Student: The target is a bacterial cyclic nucleotide-binding domain-containing protein, possibly just one domain of it: MVFFELFAHNPTIIRVAAGQALFSEGEEGHMMFVLSTGTADVLVAGHVVETLQHGSIVGEVGIVLPGPRSASVVAQSDCEFVAVDEKRFQFLVQQTPFFATQVMRVMAERLRRINQRLLPANAV

The starting design is a 66-residue minibinder: EEEEEEEEEKKEDRKQFKKYEKETLKGLKKLKKKAKGNPDYVKLVKDYAKQFKYLVKAYKKNVKAQ

Structure prediction before any mutation:
């Protein structure tokens, strides 16, 4: 079963039009989102660090640290996101350790991409 | 046989978690060094470090409950 289908039970859908932000860096937030439809960019300090596809996770830091967002997420096309609150997140972690492993994978890969962008710019 | 297959899946998951845990910690340490003097990246490292600690704690709790 694909990772995305874990979020399909009783989903809360957030629609974001192309060019609009799901959330912006510095904005207060506490929910995680899973991209269901469309494509979107993740920006840190004004730099695109990732382009999101179907099933991609964003805002996961807000689950453990409600407060100012550390990144912006901007829709490239009209998007739909599944919103996941802390209670739903904790339930999924308790249900299966595989969920925590997948979130750790996302974090590792995202940090790798961020570091790659800094390395070429800083090396000069 | 079914019990043996379940045990192998748990071993593989623990291996994958440790792999990504190690990679995440390495990425955080690298970014922390580069982030000195840049408050945007200092905040990013701090936020991800908190999430990292949460995930490690949650995973260990689930493993103990098995």
């Amino acid at each position: 079963m694909v990772f995305f289908e874990l979020f399909a039970h009783n989903p809360t859908i957030i629609r974001v039009a192309a060019g609009q932000a799901l959330f912006s860096e510095g904005e207060e937030g506490h929910m995680m989102f899973v991209l269901s439809t469309g494509t979107a960019d993740v920006l840190v300090a004004g730099h695109v660090v990732e382009t999101l596809q179907h099933g991609s996770i964003v805002g996961e830091v807000g689950i453990v640290l409600p407060g100012p967002r550390s990144a912006s997420v901007v829709a490239q096309s009209d998007c739909e996101f599944v919103a996941v609150d802390e209670k739903r997140f904790q339930f999924l972690v308790q249900q299966t350790p595989f969920f925590a492993t997948q979130v750790m994978r996302v974090m590792a890969e995202r940090l790798r991409r961020i570091n790659q962008r800094l390395l070429p710019a800083n090396a000069v | 046989e079914e019990e043996e297959e379940e045990e192998e899946e748990k071993k593989e998951d623990r291996k994958q978690f440790k792999k990504y845990e190690k990679e995440t910690l390495k990425g955080l340490k690298k970014l922390k060094k580069k982030a000195k003097g840049n408050p945007d990246y200092v905040k990013l490292v701090k936020d991800y470090a908190k999430q990292f600690k949460y995930l490690v704690k949650a995973y260990k709790k689930n493993v103990k409950a098995q």

Where do they meet?

Tutor: Two binder helices lie across a mostly helical target surface. The first runs past the target's Thr101, Met104, Ala108, Leu111 and Asn115. The second shares that stretch and also reaches the target's Glu60, Val61, Val64, Phe89 and Pro97. All the structures and effects on binding here are computed judgments about a modelled interface, with nothing measured. Each candidate is compared with the parent sequence, meaning the best design so far.

Student: The first candidate changes the binder's Phe17 to Tyr, Leu31 to Lys and Asp47 to Thr. On the target, Phe17 touches Ala100, Thr101 and Met104, Leu31 meets Ile114 and Asn115, and Asp47 meets Leu65. What happens?

Tutor: The combination is predicted to be severely damaging. The binder has no reliable placement, so there are no new contacts to read. Putting a hydroxyl and a charge against largely nonpolar surfaces may be costly, but no single mutation can be blamed.

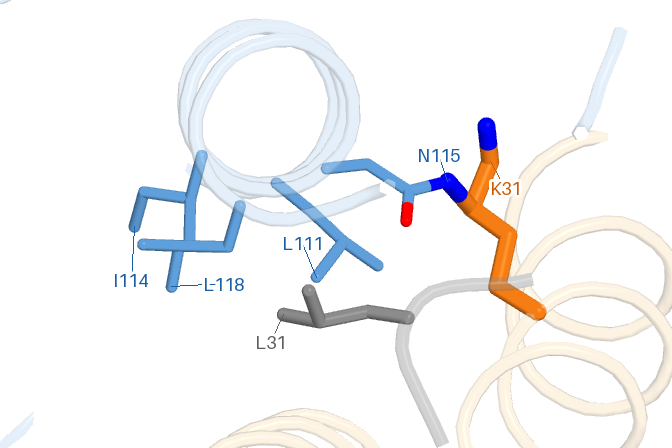
Binder Leu31 to Lys, with the old side chain gray, the new one orange, and target Leu111, Ile114, Asn115 and Leu118 blue. In every panel, a dashed line is a polar contact in that particular model; a bond that most other predictions lack is treated as absent in the text.

Student: What about Lys34 to Ser, Leu55 to Val and Tyr59 to Pro? Lys34 reaches target Asn115, Leu118 and Leu119, Leu55 sits against Ala100, Val103 and Met104, and Tyr59 covers Pro97 and Ala100.

Tutor: They are expected to reduce affinity sharply, and again no trustworthy complex emerges. Proline may disrupt the second helix and valine may underfill the leucine's site, though their effects can't be separated.

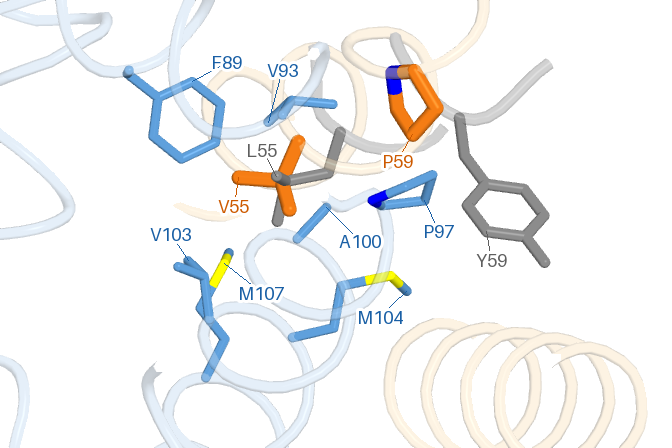
Binder Leu55 to Val and Tyr59 to Pro, with target Pro97, Ala100, Val103 and Met104.

Student: Binder Asp13 hydrogen-bonds to target Thr101. How does Asp13 to Phe fare?

Tutor: It is predicted to be tolerated, without a gain, so the parent sequence stays. The ring touches target Pro97 and Phe98, while the backbone bonds to Thr101. Extra nonpolar contact doesn't automatically improve a design.

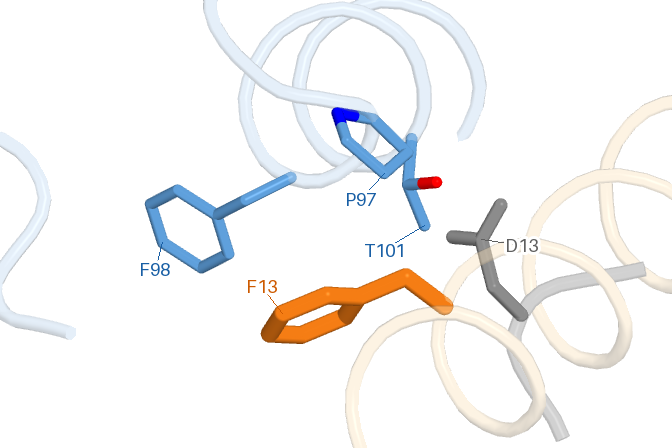
Binder Asp13 to Phe, with target Pro97, Phe98 and Thr101.

Student: And Asn62 to Ala? The asparagine only grazes target Val93, Gln94 and Pro97.

Tutor: That is predicted to be advantageous, and Ala62 enters the parent sequence. It rests against target Val93 and Pro97, and binder Gln66 also reaches Pro97. A small, helix-favoring methyl group probably suits this nonpolar patch better than an amide.

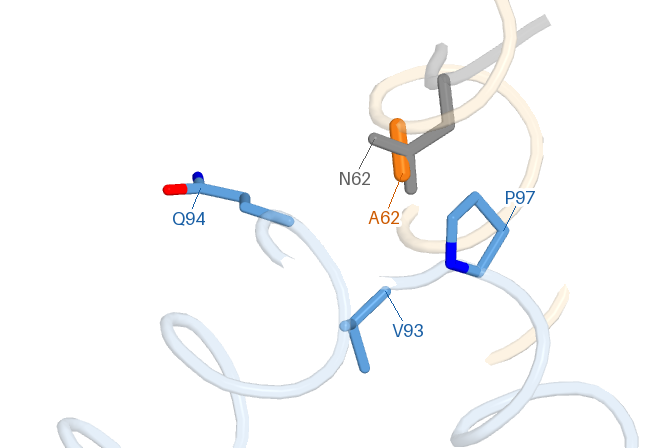
Binder Asn62 to Ala, with target Val93, Gln94 and Pro97.

Student: Next come Asp13 to Ile, Tyr20 to Met and Lys34 to Tyr. On the target, Asp13 bonds to Thr101, Tyr20 lies across Met104, Arg105 and Ala108, and Lys34 bonds to the Asn115 backbone.

Tutor: Together they are expected to hurt, and none is kept. Ile13 gains target Pro97 and Phe98, but Met20 misses Ala108, and Tyr34 trades the hydrogen bond for contact with Leu118 and Leu119. Binder Leu31 also loses target Ile114. The losses may outweigh the gains.

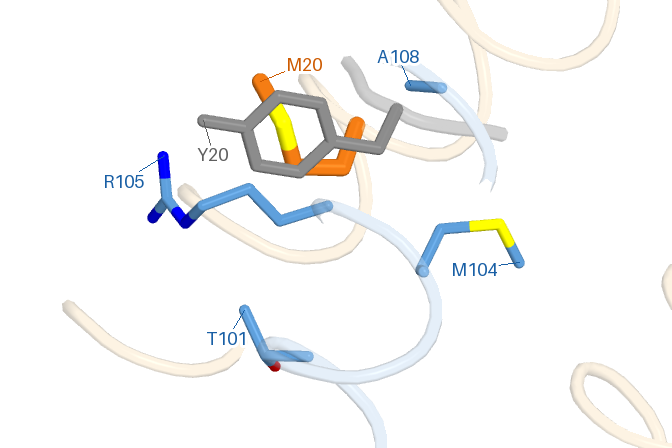
Binder Tyr20 to Met, with target Thr101, Met104, Arg105 and Ala108.

Student: Binder Gly27 makes a backbone hydrogen bond to target Asn115. What does Gly27 to Ser do?

Tutor: Predicted affinity is about the same, so glycine stays. Serine keeps that bond and touches target Leu111, suggesting there is room for a small side chain but little need for one.

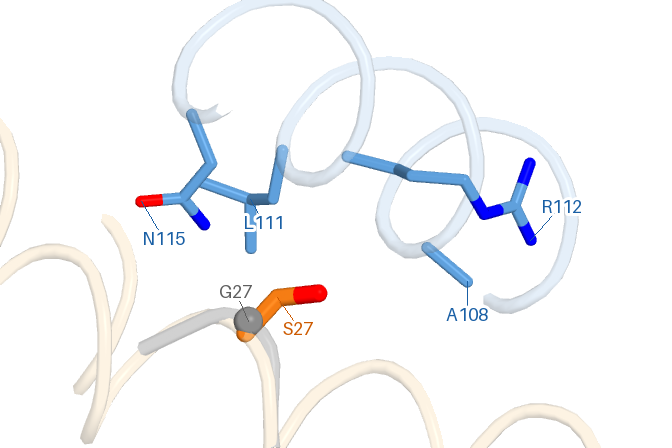
Binder Gly27 to Ser, with target Ala108, Leu111, Arg112 and Asn115.

Student: Binder Asp40 sits near target Glu25, another negative charge. What about Asp40 to Arg?

Tutor: It is expected neither to help nor to hurt, and isn't adopted. The like-charge pairing disappears, but arginine merely brushes target Ala45 and forms no salt bridge. The repulsion probably matters little.

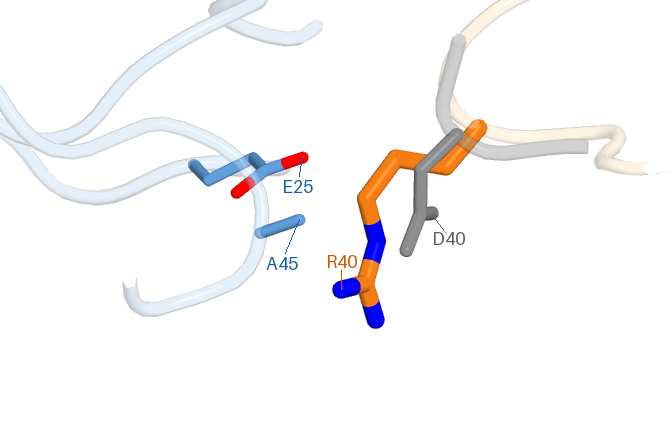
Binder Asp40 to Arg, with target Glu25 and Ala45.

Student: Suppose we combine Tyr20 to Lys, Leu28 to Met and Tyr48 to Phe. Tyr20 touches target Met104, Arg105 and Ala108, Leu28 meets Leu111, and Tyr48 meets Val61 and Leu111.

Tutor: The set is predicted to be tolerated, leaving the parent sequence unchanged. Lys20 retains target Met104 and Arg105, despite sharing the arginine's charge. Met28 keeps target Leu111, and Phe48 contacts Arg110, Leu111 and Ile114. Enough nonpolar contact seems to survive.

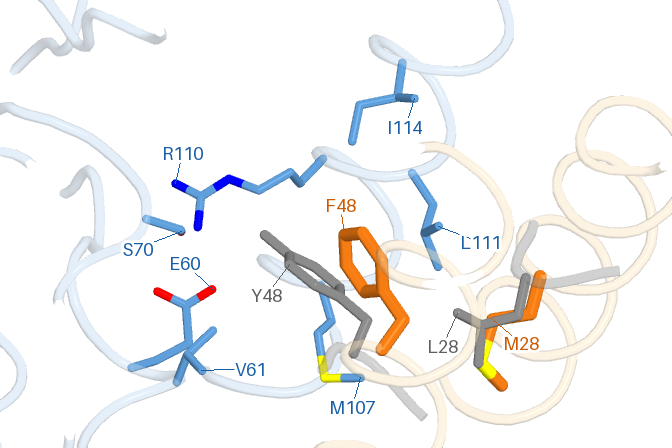
Binder Tyr48 to Phe and Leu28 to Met, with target Val61, Arg110, Leu111 and Ile114.

Student: How about Glu23 to Asp, Lys43 to Met and Leu55 to Asp? On the target, Glu23 skims Ala108, Lys43 bonds to the Pro68 backbone, and Leu55 sits among Phe89, Ala100, Val103 and Met104.

Tutor: This candidate is expected to hurt badly, and its position on the target is too uncertain to interpret. A carboxylate in Leu55's hydrophobic site is the likeliest cause. Both candidates that replace this leucine fare very poorly, although neither isolates it.

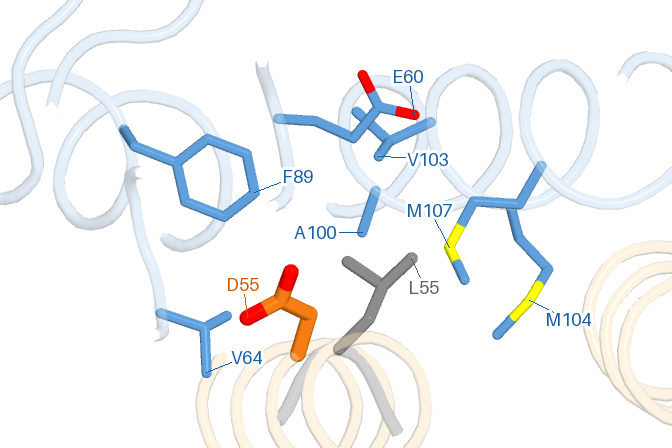
Binder Leu55 to Asp, laid onto the earlier design's pose, with target Phe89, Ala100, Val103 and Met104.

Student: Then Glu23 to Lys, Leu28 to Ile and Tyr48 to Ile? Glu23 hardly reaches target Ala108, the other two share Leu111, and Tyr48 also touches Val61.

Tutor: These are predicted to be tolerated, but aren't carried forward. Lys23 remains marginal, and both isoleucines touch target Leu111. Position 48 loses target Val61, which new contacts elsewhere, such as binder Tyr41 with target Ile114, may offset.

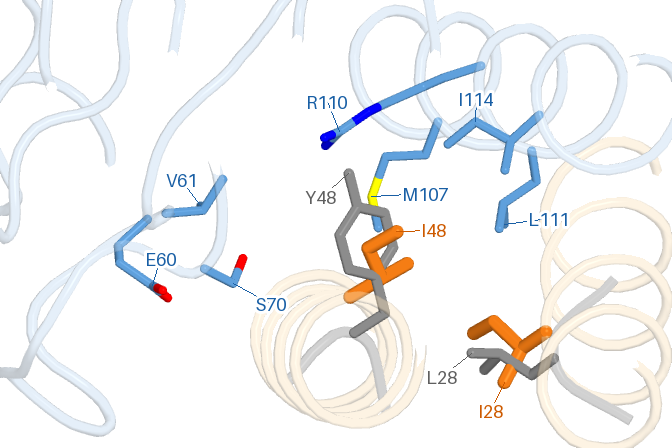
Binder Tyr48 to Ile and Leu28 to Ile, with target Val61, Met107, Leu111 and Ile114.

Student: What of Thr24 to Ile, Phe52 to Leu and Ala62 to Trp? Thr24 touches target Met104, Met107 and Ala108, bonding to the Ala108 backbone. Phe52 meets target Met104, and Ala62 meets Val93 and Pro97.

Tutor: The trio is expected to reduce affinity and is dropped. Ile24 and Leu52 keep their neighbors, minus the hydrogen bond, while Trp62 loses target Val93. Nearby, binder Tyr59 loses target Ala100 and binder Val63 loses target Pro97. Tryptophan's bulk may unsettle that end, though the other mutations could contribute.

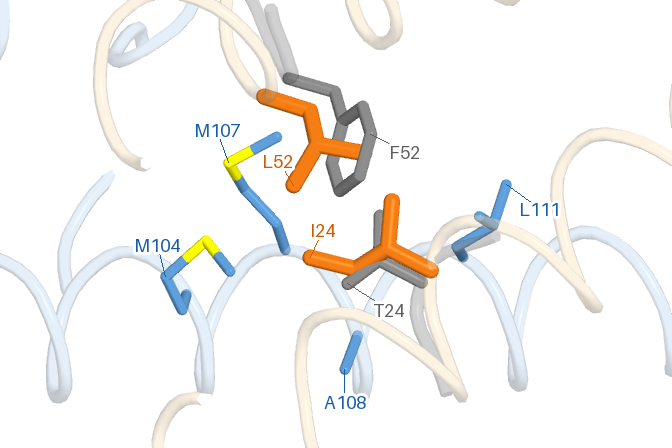
Binder Thr24 to Ile and Phe52 to Leu, with target Met104, Met107, Ala108 and Leu111.

Student: Binder Lys30 has only glancing contact with target Asn115. Does Lys30 to Leu change anything?

Tutor: It is predicted to be neutral, so the parent sequence holds. Leucine settles against target Asn115, and binder Lys34 touches target Leu119, but these contacts apparently add little.

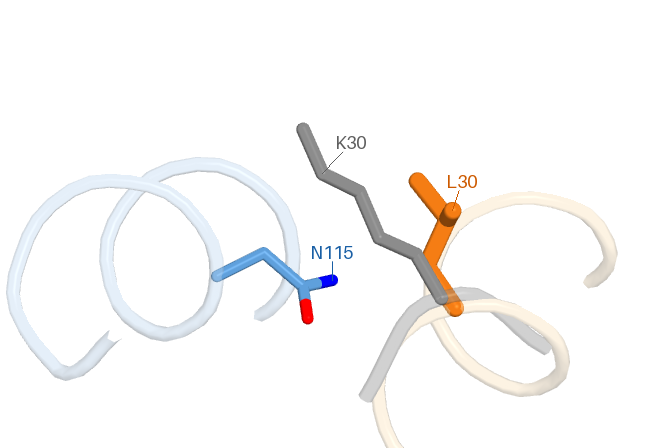
Binder Lys30 to Leu, with target Asn115.

Student: And Lys36 to Arg, in the binder's loop? The lysine just brushes target Ala121.

Tutor: No real change in affinity is expected, and lysine stays. Arginine finds no consistent partner, as seems reasonable for a conservative swap at the interface's edge.

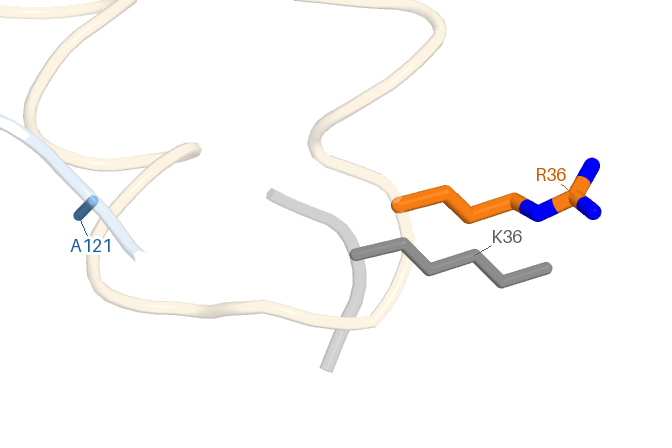
Binder Lys36 to Arg, with target Ala121.

Student: Now take Lys30 to Leu, Leu31 to Gln and Gln51 to Leu. On the target, Lys30 grazes Asn115, while Leu31 touches Ile114 and bonds through its backbone to Asn115. Gln51 contacts target Glu60, Val61 and Met107, bonding to the Glu60 backbone.

Tutor: This combination is expected to enhance affinity, and all three join the parent sequence. Leu30 leans on target Asn115, Gln31 hydrogen-bonds to it, and Leu51 lies against Glu60, Val64 and Met107. Since Leu30 alone is neutral, the gain probably involves the other two: an amide facing an amide, and a leucine facing mostly nonpolar neighbors. Their shares are unknown.

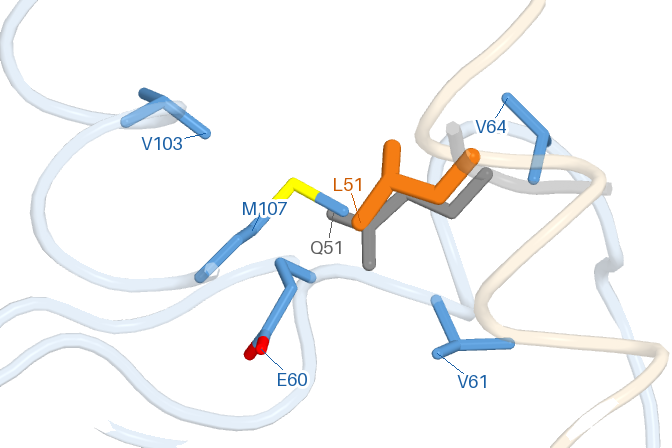
Binder Gln51 to Leu, with target Glu60, Val61, Val64 and Met107.

Student: Binder Thr24 now bonds to the backbones of target Met104 and Ala108, and touches both along with Met107. What about Thr24 to Val?

Tutor: It is expected to help, and Val24 is carried forward. Valine gives up the hydrogen bonds but keeps those neighbors and adds target Leu111. Binder Asp40 and Tyr48 also gain target Asn122 and Val124, respectively. Replacing a hydroxyl with a methyl likely suits this greasy surface while preserving shape. The earlier isoleucine is larger and comes with other mutations, so it doesn't contradict that.

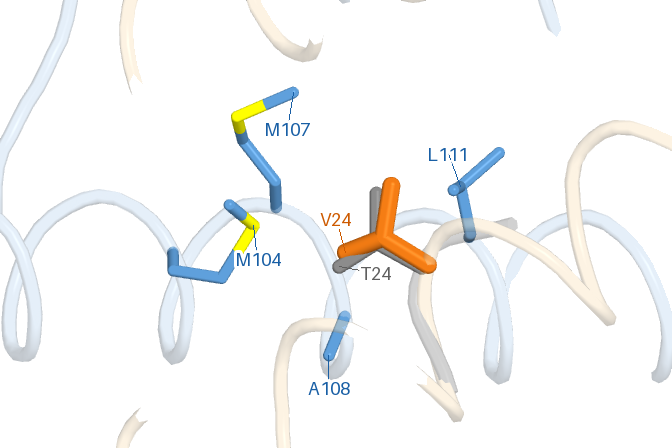
Binder Thr24 to Val, with target Met104, Met107, Ala108 and Leu111.

Student: In this parent sequence, Tyr48 hydrogen-bonds to target Glu60 and touches Val61, Met107, Leu111 and Val124. How does Tyr48 to Arg fare?

Tutor: It is predicted to be highly damaging. Arginine forms a salt bridge with target Glu50, but abandons the ring's contacts and approaches the target's positive Arg110. The bridge presumably can't repay those costs, and tyrosine stays.

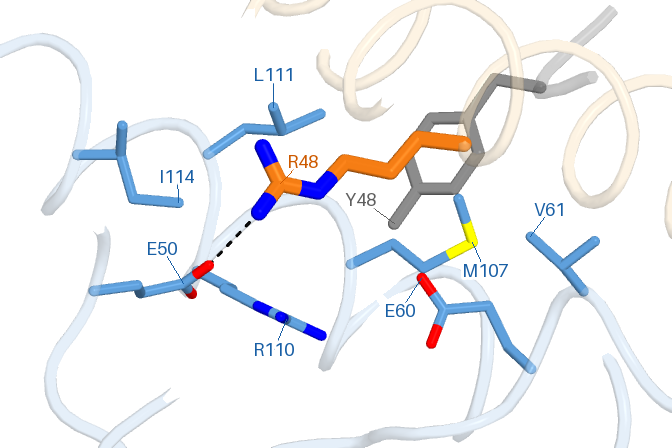
Binder Tyr48 to Arg, with target Glu50, Glu60, Met107, Arg110 and Leu111.

Student: Consider Tyr20 to Ile, Asp47 to Met and Ala58 to Met. On the target, Tyr20 spans Thr101, Met104, Arg105 and Ala108, Asp47 touches Val61 and Leu65, and Ala58 skims Gln90 and Val93.

Tutor: Lower affinity is predicted, so they are set aside. Met47 keeps the same partners and Met58 reaches target Gln90, but Ile20 retains only Met104 and Arg105. Binder Phe17 and Val24 also lose contacts. The first helix may sit less snugly, though the tolerated candidate containing Lys20 suggests the ring isn't always essential.

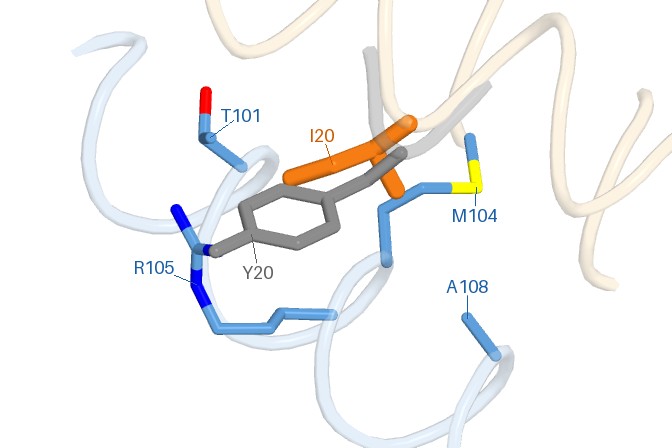
Binder Tyr20 to Ile, with target Thr101, Met104, Arg105 and Ala108.

Student: What about Leu51 to Ile? The leucine touches target Glu60, Val64 and Met107.

Tutor: That is expected to hurt, so leucine remains. Isoleucine keeps those partners and adds target Val61, so local contacts don't explain it. Elsewhere, binder Asp40, Tyr41 and Leu44 lose target Asn122, Ala121 and Leu111, respectively. Branching closer to the backbone may shift the helix.

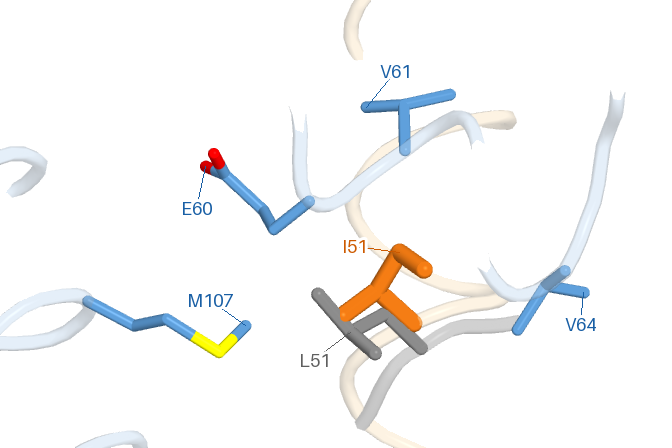
Binder Leu51 to Ile, with target Glu60, Val61, Val64 and Met107.

Student: And Tyr48 to Ile by itself? The tyrosine still bonds to target Glu60 and meets Val61, Met107, Leu111 and Val124.

Tutor: Here it is expected to reduce affinity greatly. Isoleucine retains only target Leu111, and binder Asp40, Tyr41 and Leu44 lose contacts too. The same mutation appears in an earlier tolerated combination, but tyrosine does less in that parent sequence. There is probably more to lose now, although the earlier companion mutations may also compensate.

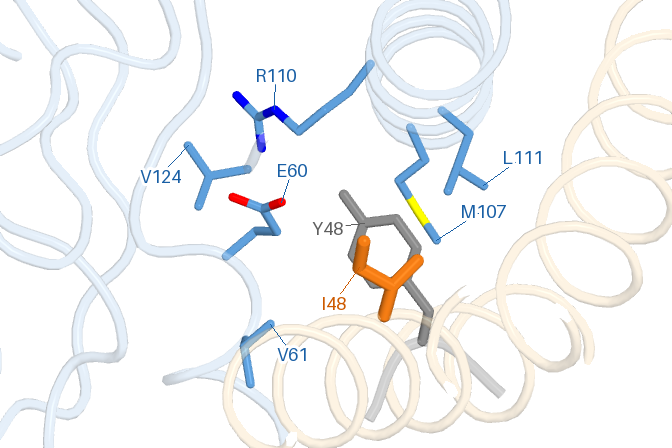
Binder Tyr48 to Ile, with target Glu60, Val61, Met107, Leu111 and Val124.

Student: Which design comes out best overall?

Tutor: The one carrying Thr24 to Val, Lys30 to Leu, Leu31 to Gln, Gln51 to Leu and Asn62 to Ala. It is predicted to be far better than the start, with a confidently modelled interface: EEEEEEEEEKKEDRKQFKKYEKEVLKGLKLQKKKAKGNPDYVKLVKDYAKLFKYLVKAYKKAVKAQ

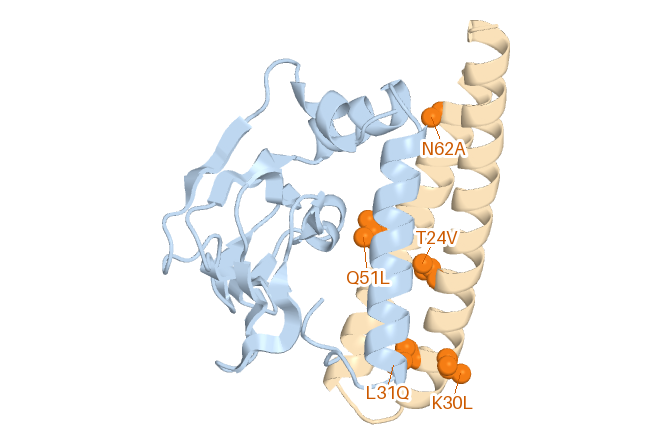
The whole final complex, with the target pale blue, the binder pale orange, and side chains that differ from the start as orange spheres.

Student: So what does this target want from a binder?

Tutor: The predictions favor nonpolar coverage of the target helix bearing Ala100, Met104, Met107 and Leu111, supplied by binder Phe17, Tyr20, Val24, Leu28, Phe52 and Leu55. Fit matters too: on the binder they favor valine over threonine at 24, leucine over isoleucine at 51, and a small alanine at 62, against target Val93 and Pro97. In the best design they strongly favor keeping binder Tyr48, which combines broad packing with a hydrogen bond to target Glu60. Polar contacts flank this core, with binder Gln31 meeting target Asn115, and binder Tyr54 meeting target Glu86 and Gln90.

They argue against arginine or isoleucine at binder position 48 in that design and, less directly, against a charged or shorter side chain at 55 or proline within the second helix. Lone mutations at binder positions 13, 27, 30, 36 and 40 change little, so the predictions favor well-fitted core side chains over simply adding contacts at the edge.